The starting design is a 123-residue nanobody directed at a metal dependent phosphohydrolase from Clostridium.

Target sequence: MISPTITNQFNNNIEICKTLKILQTIKEKDINTYNHSVNVAKLTYDYCVYYDLDNKGNIFLSALLHDTGKIFIDPVILNKPGKLTNMEFSKIQQHPILGYEFLKQHNMGEYISQAALLHHICEDNKGGYPKFNIAKPDYIRLISICDSFEVMTCNNRLYQNRISTLKALEEIENNIGIQFNSRIANKFIDWIKDTQ

Starting nanobody: QVQLQESGGGLVQAGGSLRLSCAASERTFRRYDMGWFRQAPGREREFLAQILPYYNFTYYAESVKDRTTISRDNAKNTVYLEMNNLNADDTGIYFCAAQSEIGALEEDEVDYWGQGTQVTVSS

The predicted pose of the binder on its target:
């Protein structure tokens, strides 16, 4: 176990430096993606604290960087008011692969990079993107739920109306076994209801 | 609206240590990116350390990383700076800083500054 003093913090300096530089790039490209990413990381971390999960730091960073691939998507599409066409949505669907490749190129490790790749894969493996037949690790299942909850409840997105916390929890519950894992989703719902 | 107050400055012998505190008035302190800067006489303000919100990851300027520790106590709304093995170049005014966004703590991006506390290292 590394001491929590100077030695431990020195070992983390390079990873945190890269994280801050990537976040600055996201913020300069699209402030809405930046704000969303921070909010998802906050939700994800607070869940981890509530349930006393291991590895909270890596989970927090994974959530913070999950949408990094959006830096490669045309800002006209990212900032379009209103409904996206199927073609425009198809371009946005590239961000998991683009984010994964970018994070790997920056040596952020498989744990953090894999969250970018998998956070839009559905639990039933019939929907979502990219099209991989894979079971997500629990921390990515959590990020997927936090991602959807943030999108539904935040009113600072250009092209959507927020819905109430209770309505968002209903949507999550209605998608258990399809988009979301039942065990993680039920724990998320219980947490929000207990702390709202 | 956030008020930051530094304490713990003063005269320190070379080779010694400092421990600074910065108390914040804001109850949602844990959501702020917090840090420390210093300004030596006749020089520009220099970044020393930051501590990220939520998980509290830390990041340090290369010049001080081997002898510096930043920490926070969210229950007391306080951030701390410890620095060991001081020398004359560490003399200056030390400032607490806060920003509401996660990112590199740049002088231009700081939302709230403390008043500063003088640290003087005698040789």
């Amino acid at each position: 176990m590394i001491s929590p003093t100077i030695t431990n913090q020195f070992n983390n300096n390079i990873e945190i430096c890269k994280t801050l530089k990537i976040l600055q790039t996201i913020k300069e490209k699209d402030i809405n993606t930046y704000n969303h990413s921070v909010n998802v990381a906050k939700l994800t971390y607070d869940y981890c604290v509530y349930y006393d999960l291991d590895n909270k730091g890596n989970i927090f960073l994974s959530a913070l960087l999950h949408d990094t691939g959006k830096i490669f998507i045309d800002p006209v599409i990212l900032n379009k008011p209103g409904k996206l066409t199927n073609m425009e949505f198809s371009k946005i669907q590239q961000h998991p692969i683009l984010g994964y490749e970018f994070l790997k190129q920056h040596n952020m490790g498989e744990y953090i990079s894999q969250a970018a790749l998998l956070h839009h894969i559905c639990e039933d493996n019939k929907g979502g993107y990219p099209k991989f037949n894979i079971a997500k690790p629990d921390y990515i299942r959590l990020i997927s739920i936090c991602d959807s909850f943030e999108v539904m409840t935040c009113n600072n997105r250009l092209y959507q109306n927020r819905i109430s916390t209770l309505k968002a929890l209903e949507e999550i519950e209605n998608n258990i076994g399809i988009q979301f894992n039942s065990r993680i989703a039920n724990k998320f719902i219980d947490w929000i209801k207990d702390t709202q | 609206q956030v008020q930051l107050q530094e304490s713990g400055g003063g005269l320190v012998q070379a080779g010694g240590s400092l421990r600074l505190s910065c108390a914040a008035s804001e109850r949602t302190f844990r959501r702020y990116d917090m840090g420390w800067f210093r300004q030596a006489p006749g020089r520009e303000r220099e970044f020393l350390a930051q501590i990220l919100p939520y998980y509290n990851f830390t990041y340090y300027a290369e010049s001080v990383k081997d002898r510096t520790t930043i920490s926070r106590d969210n229950a007391k709304n306080t951030v701390y700076l410890e620095m060991n093995n001081l020398n004359a170049d560490d003399t200056g005014i030390y400032f607490c800083a806060a920003q509401s966004e996660i990112g590199a703590l740049e002088e231009d991006e700081v939302d709230y500054w403390g008043q500063g506390t003088q640290v003087t290292v005698s040789s």

Numbering runs sequentially along each chain and follows no antibody scheme. The nanobody lies against a largely helical surface. In CDR2, Tyr54 and Tyr55 rest around target Tyr45 and Phe60, while Leu52, Phe57 and Tyr59 cover a patch that includes target Ile16, Leu20 and Leu61. In CDR3, Ile102 meets target Tyr34 and Val38, and Glu101 and Glu109 form salt bridges with target Lys27.

All structures and binding effects here come from computation, not experiment. Each design is built from, and compared with, the best one so far, called the incumbent.

## Design 1: Asn56→Gly

Asn56→Gly in CDR2 is predicted to improve binding and is carried forward. Neither residue holds a steady contact with the target. Binder Tyr54 loses its backbone hydrogen bond to target Tyr45, and binder Glu109 its salt bridge, so the contacts do not explain the gain. Glycine may ease the loop's turn.

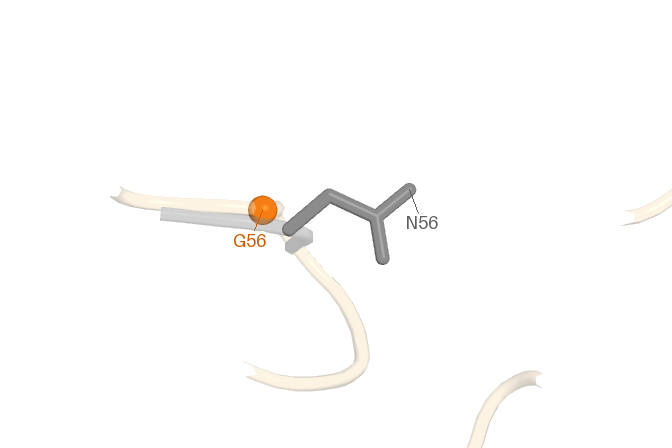
Binder Asn56→Gly, with the old residue in gray and the new in orange; target residues, blue in close-ups, are too distant to appear here. In every panel, a dashed line is a polar contact in that particular model; the description keeps to bonds found in a majority of the models.

## Design 2: Gly103→Ile

With Gly103→Ile in CDR3, the modelled interface deteriorates sharply. Glycine only grazes target Leu20, whereas isoleucine reaches target Leu23, Gln24 and Tyr34. Despite new hydrogen bonds elsewhere, binder Leu52 leaves target Leu20 and binder Arg30 loses a salt bridge to target Asp46. Accommodating this much bulk may disturb the wider fit.

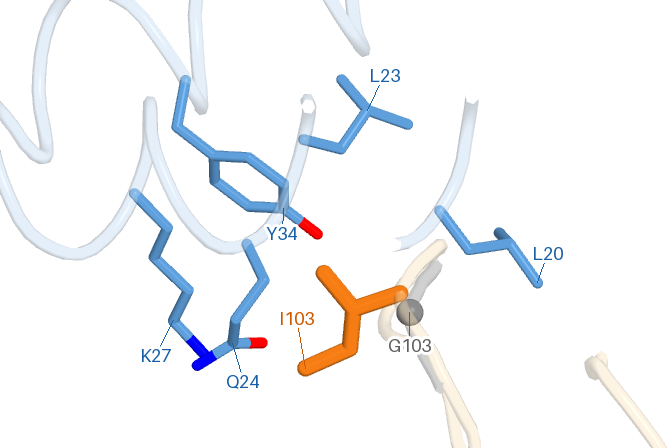
Binder Gly103→Ile beside target Leu20, Leu23, Gln24 and Tyr34.

## Design 3: Glu101→Asp

Glu101→Asp in CDR3 leaves predicted binding essentially unchanged, and the incumbent stays. The shorter acid still pairs with target Lys27 and adds contact with target Tyr34, while binder Thr68 loses a backbone hydrogen bond to target Gln9.

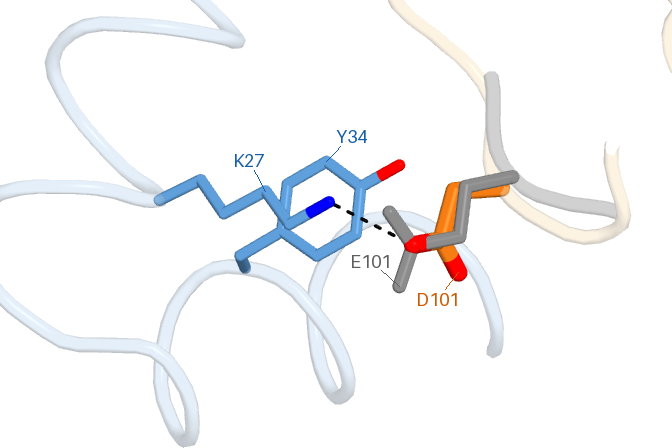
Binder Glu101→Asp with target Lys27 and Tyr34.

## Design 4: Glu109→Asp

The modelled interface holds roughly level with Glu109→Asp, which is not retained. This CDR3 glutamate now only brushes target Lys27, so aspartate, with no steady contact, probably gives up little.

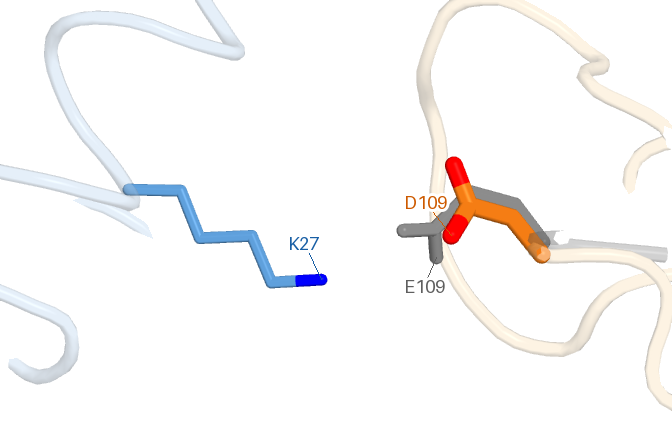
Binder Glu109→Asp with target Lys27.

## Design 5: Leu52→Trp and Tyr54→Asn

Together, Leu52→Trp and Tyr54→Asn in CDR2 are predicted to impair binding severely. In the incumbent, leucine lies against target Leu20, and tyrosine against target Lys42, Tyr45 and Phe60. The variant cannot be placed reliably; crowding by tryptophan, loss of the tyrosine ring or both could be responsible.

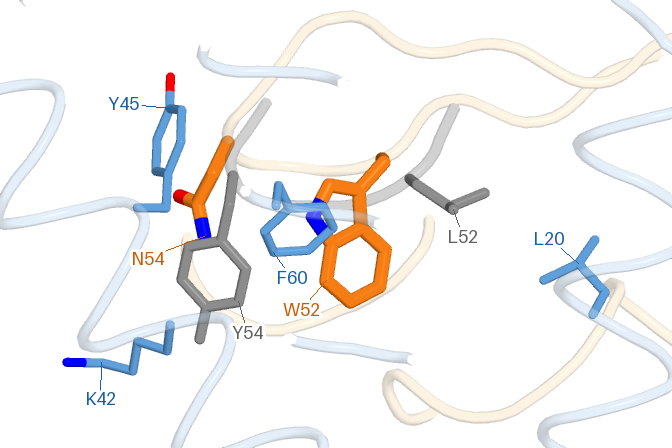
Binder Leu52→Trp and Tyr54→Asn, overlaid on the incumbent's pose, with target Leu20, Lys42, Tyr45 and Phe60.

## Design 6: Ile102→Asp

Ile102→Asp in CDR3 is predicted to diminish binding greatly. Isoleucine touches target Val38 and makes a backbone hydrogen bond to target Tyr34. The variant's placement is uncertain, but burying a charge in these largely nonpolar surroundings is probably costly.

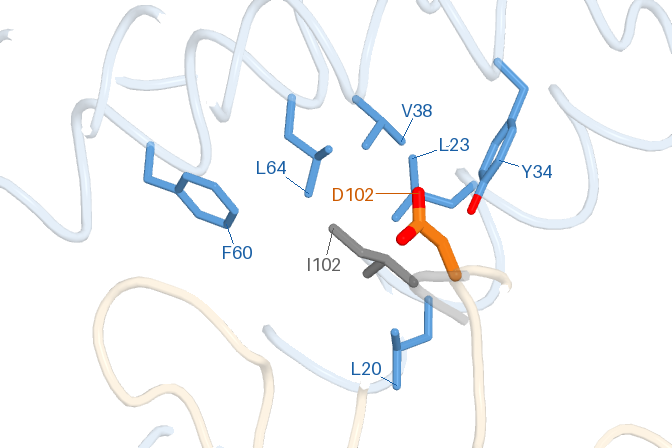
Binder Ile102→Asp, overlaid on the incumbent's pose, among target Leu23, Tyr34, Val38 and Leu64.

## Design 7: Tyr55→Leu and Phe57→Tyr

The modelled interface deteriorates markedly with Tyr55→Leu and Phe57→Tyr. Both original CDR2 rings contact target Gly57 and Phe60, and no dependable arrangement emerges for the variant. Leucine removes a flat ring and tyrosine adds a hydroxyl at a hydrophobic site, but their effects cannot be separated.

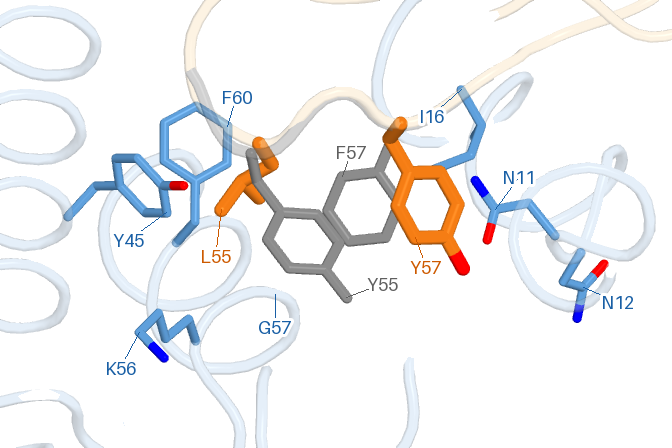
Binder Tyr55→Leu and Phe57→Tyr, superimposed on the incumbent's pose, with target Ile16, Tyr45, Gly57 and Phe60.

## Design 8: Tyr59→Gly

Tyr59→Gly in CDR2 is predicted to impair binding heavily. Tyrosine spans target Asn13, Ile16, Cys17 and Leu20, whereas glycine merely skims target Gln9 and Phe10. The nanobody shifts, gaining contacts with those two residues while its Phe57 leaves target Phe60, which suggests that the tyrosine anchors its position.

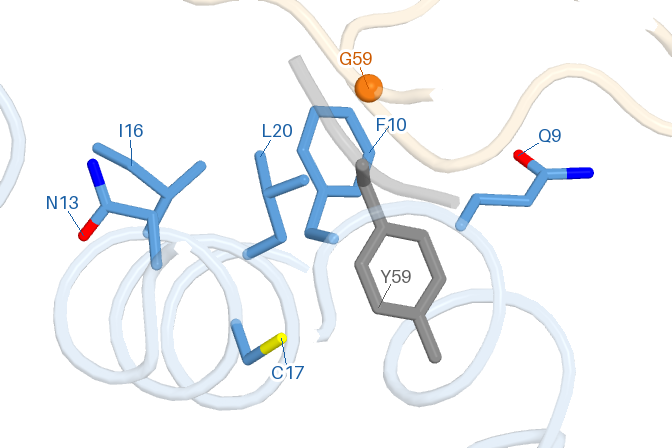
Binder Tyr59→Gly with target Gln9, Phe10, Asn13, Ile16, Cys17 and Leu20.

## Design 9: Tyr59→Glu

With Tyr59→Glu, predicted binding diminishes steeply. The new contacts cannot be assigned with confidence, but a flexible, charged side chain is probably a poor substitute for a ring covering target Ile16 and Leu20.

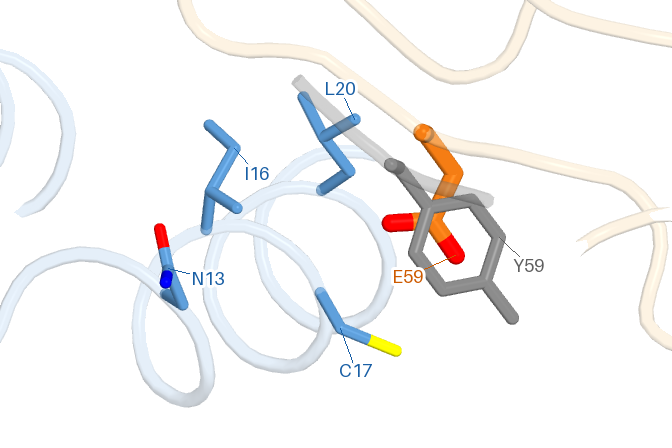
Binder Tyr59→Glu with target Asn13, Ile16, Cys17 and Leu20.

## Design 10: Ala104→Pro

Ala104→Pro in CDR3 is predicted to boost binding and joins Gly56 in the incumbent. Alanine scarcely reaches target Leu20, while proline sits against both it and target Gln24. Binder Glu101 also gains contact with target Tyr34, and binder Ile102 with target Leu23. Proline plausibly adds nonpolar surface while steadying the loop.

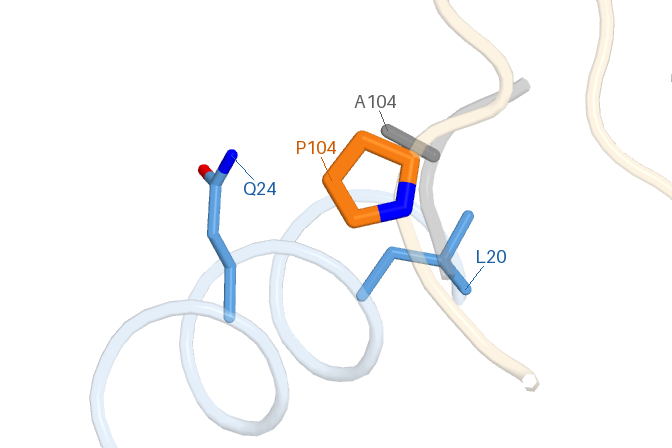
Binder Ala104→Pro beside target Leu20 and Gln24.

## Design 11: Tyr55→Glu

The modelled interface deteriorates with Tyr55→Glu in CDR2. Glutamate keeps contact with target Tyr45 and Gly57 and hydrogen bonds to the former, but lacks the ring's contacts with target Lys56 and Phe60. Binder Phe57 also leaves target Phe60, and binder Arg30 loses its salt bridge. The new bond apparently cannot compensate.

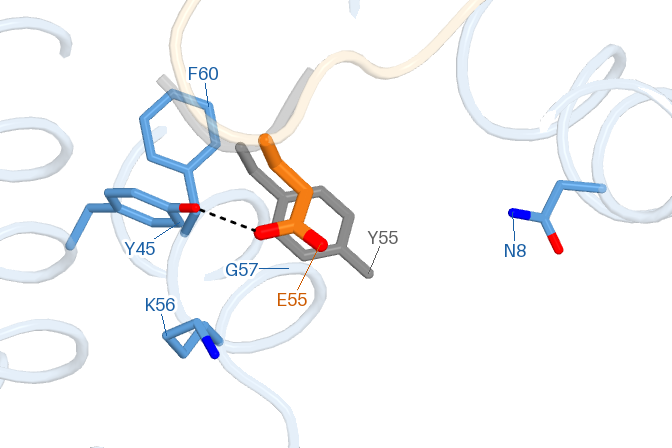
Binder Tyr55→Glu with target Tyr45, Lys56, Gly57 and Phe60.

## Design 12: Tyr55→Ile and Tyr59→Lys

Combining Tyr55→Ile with Tyr59→Lys is predicted to impair binding severely. CDR2 loses one ring at target Tyr45 and Phe60 and another at target Ile16 and Leu20. No reliable placement results, and either replacement may contribute.

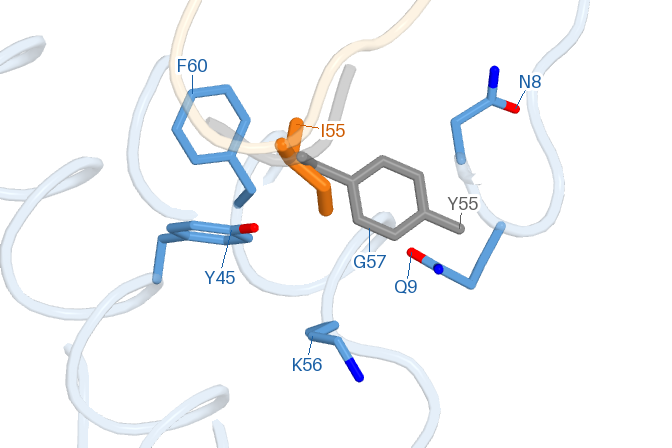
Binder Tyr55→Ile, one of the two replacements, with target Tyr45, Lys56, Gly57 and Phe60.

## Design 13: Phe57→Pro

Phe57→Pro in CDR2 is predicted to diminish binding sharply. Phenylalanine nestles among target Ile16, Gly57, Phe60 and Leu61. Proline's contacts are uncertain, but it probably cannot fill that space and may distort the backbone.

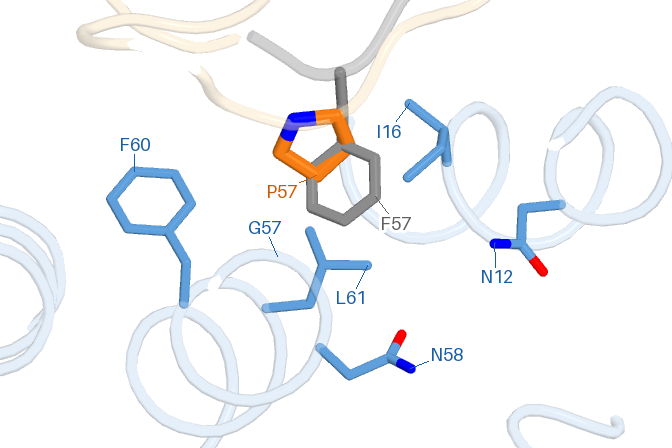
Binder Phe57→Pro with target Ile16, Gly57, Phe60 and Leu61.

## Design 14: Tyr55→Asp

With Tyr55→Asp, the modelled interface deteriorates greatly. Aspartate still touches target Tyr45 and Phe60 but gives up target Lys56 and Gly57. A short acid likely covers too little of this site and is costly to remove from water.

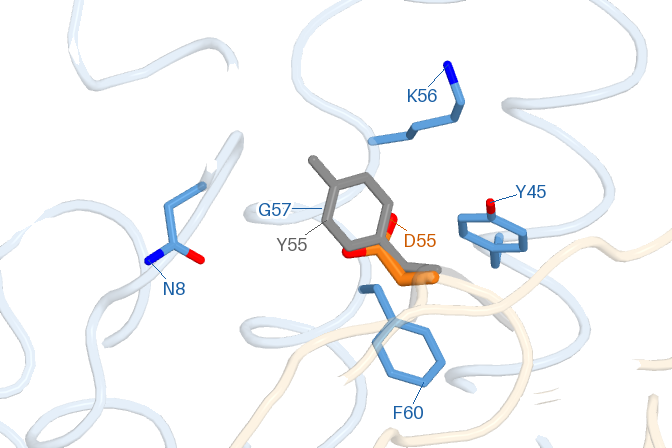
Binder Tyr55→Asp with target Tyr45, Lys56, Gly57 and Phe60.

## Design 15: Tyr54→Trp and Pro104→Tyr

The pair Tyr54→Trp and Pro104→Tyr is predicted to impair binding strongly. In CDR2, tryptophan keeps the old contacts and adds target Val38. In CDR3, tyrosine keeps target Leu20 but trades target Gln24 for Cys17, hydrogen bonding to its backbone. These contacts do not explain the decline, and neither replacement can be singled out.

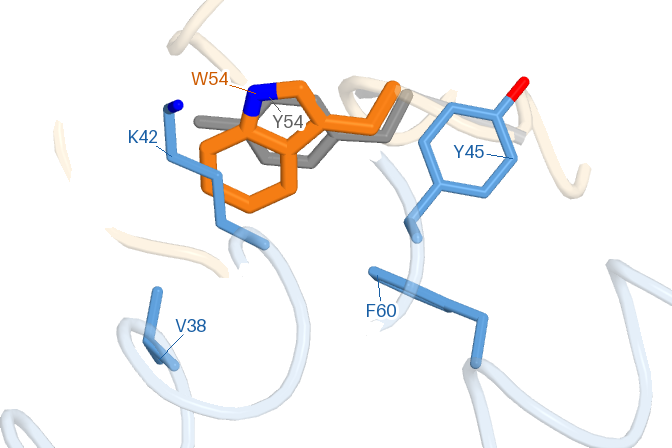
Binder Tyr54→Trp, one of the two replacements, with target Val38, Lys42, Tyr45 and Phe60.

## Design 16: Gln50→Ser

Predicted binding diminishes markedly with Gln50→Ser in CDR2. Glutamine lightly touches target Leu20, and serine has no steady contact. Binder Tyr55 also parts from target Phe60 and binder Arg30 from target Asp46, so glutamine may support the interface indirectly.

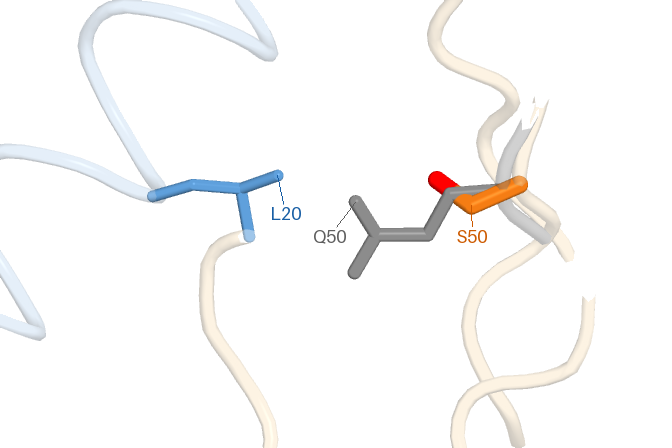
Binder Gln50→Ser with target Leu20.

## Design 17: Tyr55→Leu and Ile102→Met

The modelled interface deteriorates severely when Tyr55→Leu accompanies Ile102→Met. The replacements alter both the CDR2 contact around target Tyr45 and Phe60 and the CDR3 contact at target Leu23 and Tyr34. Without a trustworthy placement, the cause remains unresolved.

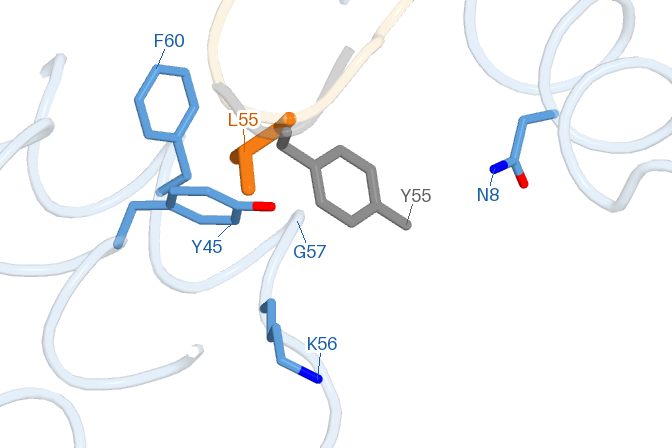
Binder Tyr55→Leu, overlaid on the incumbent's pose, with target Tyr45, Lys56, Gly57 and Phe60.

## Design 18: Glu101→Asp and Gly103→Val

Glu101→Asp with Gly103→Val in CDR3 is predicted to improve binding, and both are kept. Aspartate preserves the salt bridge to target Lys27 and now also rests against it. Valine meets target Gln24, where glycine only grazes target Leu20, and binder Pro104 gains target Lys21. Valine may fit where the larger isoleucine does not, but it is never tested alone, and the loop now also contains proline.

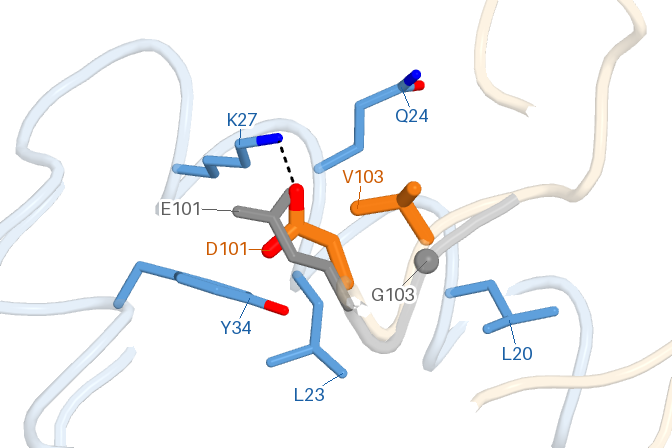
Binder Glu101→Asp and Gly103→Val with target Leu20, Gln24, Lys27 and Tyr34.

## The final design and what the target favors

Design 18 is the best overall, carrying Asn56→Gly, Glu101→Asp, Gly103→Val and Ala104→Pro. Its interface is modelled with confidence, and it is predicted to bind far better than the start.

Final nanobody: QVQLQESGGGLVQAGGSLRLSCAASERTFRRYDMGWFRQAPGREREFLAQILPYYGFTYYAESVKDRTTISRDNAKNTVYLEMNNLNADDTGIYFCAAQSDIVPLEEDEVDYWGQGTQVTVSS

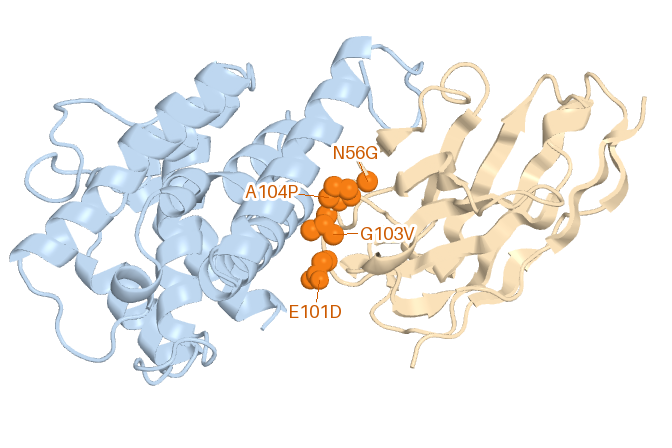
The final complex, with the target pale blue, the binder pale orange and side chains that differ from the start as orange spheres.

The predictions favor an aromatic CDR2, with binder Tyr54, Tyr55, Phe57 and Tyr59 spread over target Ile16, Leu20, Tyr45 and Phe60, supported by binder Gln50, Leu52 and Gly56. The evidence for positions 52 and 54 is less direct, since they change only in paired replacements. In CDR3, they favor an acid at 101 facing target Lys27, hydrophobic isoleucine at 102, and compact nonpolar residues facing target Gln24: proline at 104 and, alongside Asp101, valine at 103.

They disfavor acids at binder positions 55, 59 and 102, loss of the CDR2 rings, and shortening Gln50 to serine. Larger side chains at 103 or 104 call for caution, since added contacts alone do not ensure better predicted binding.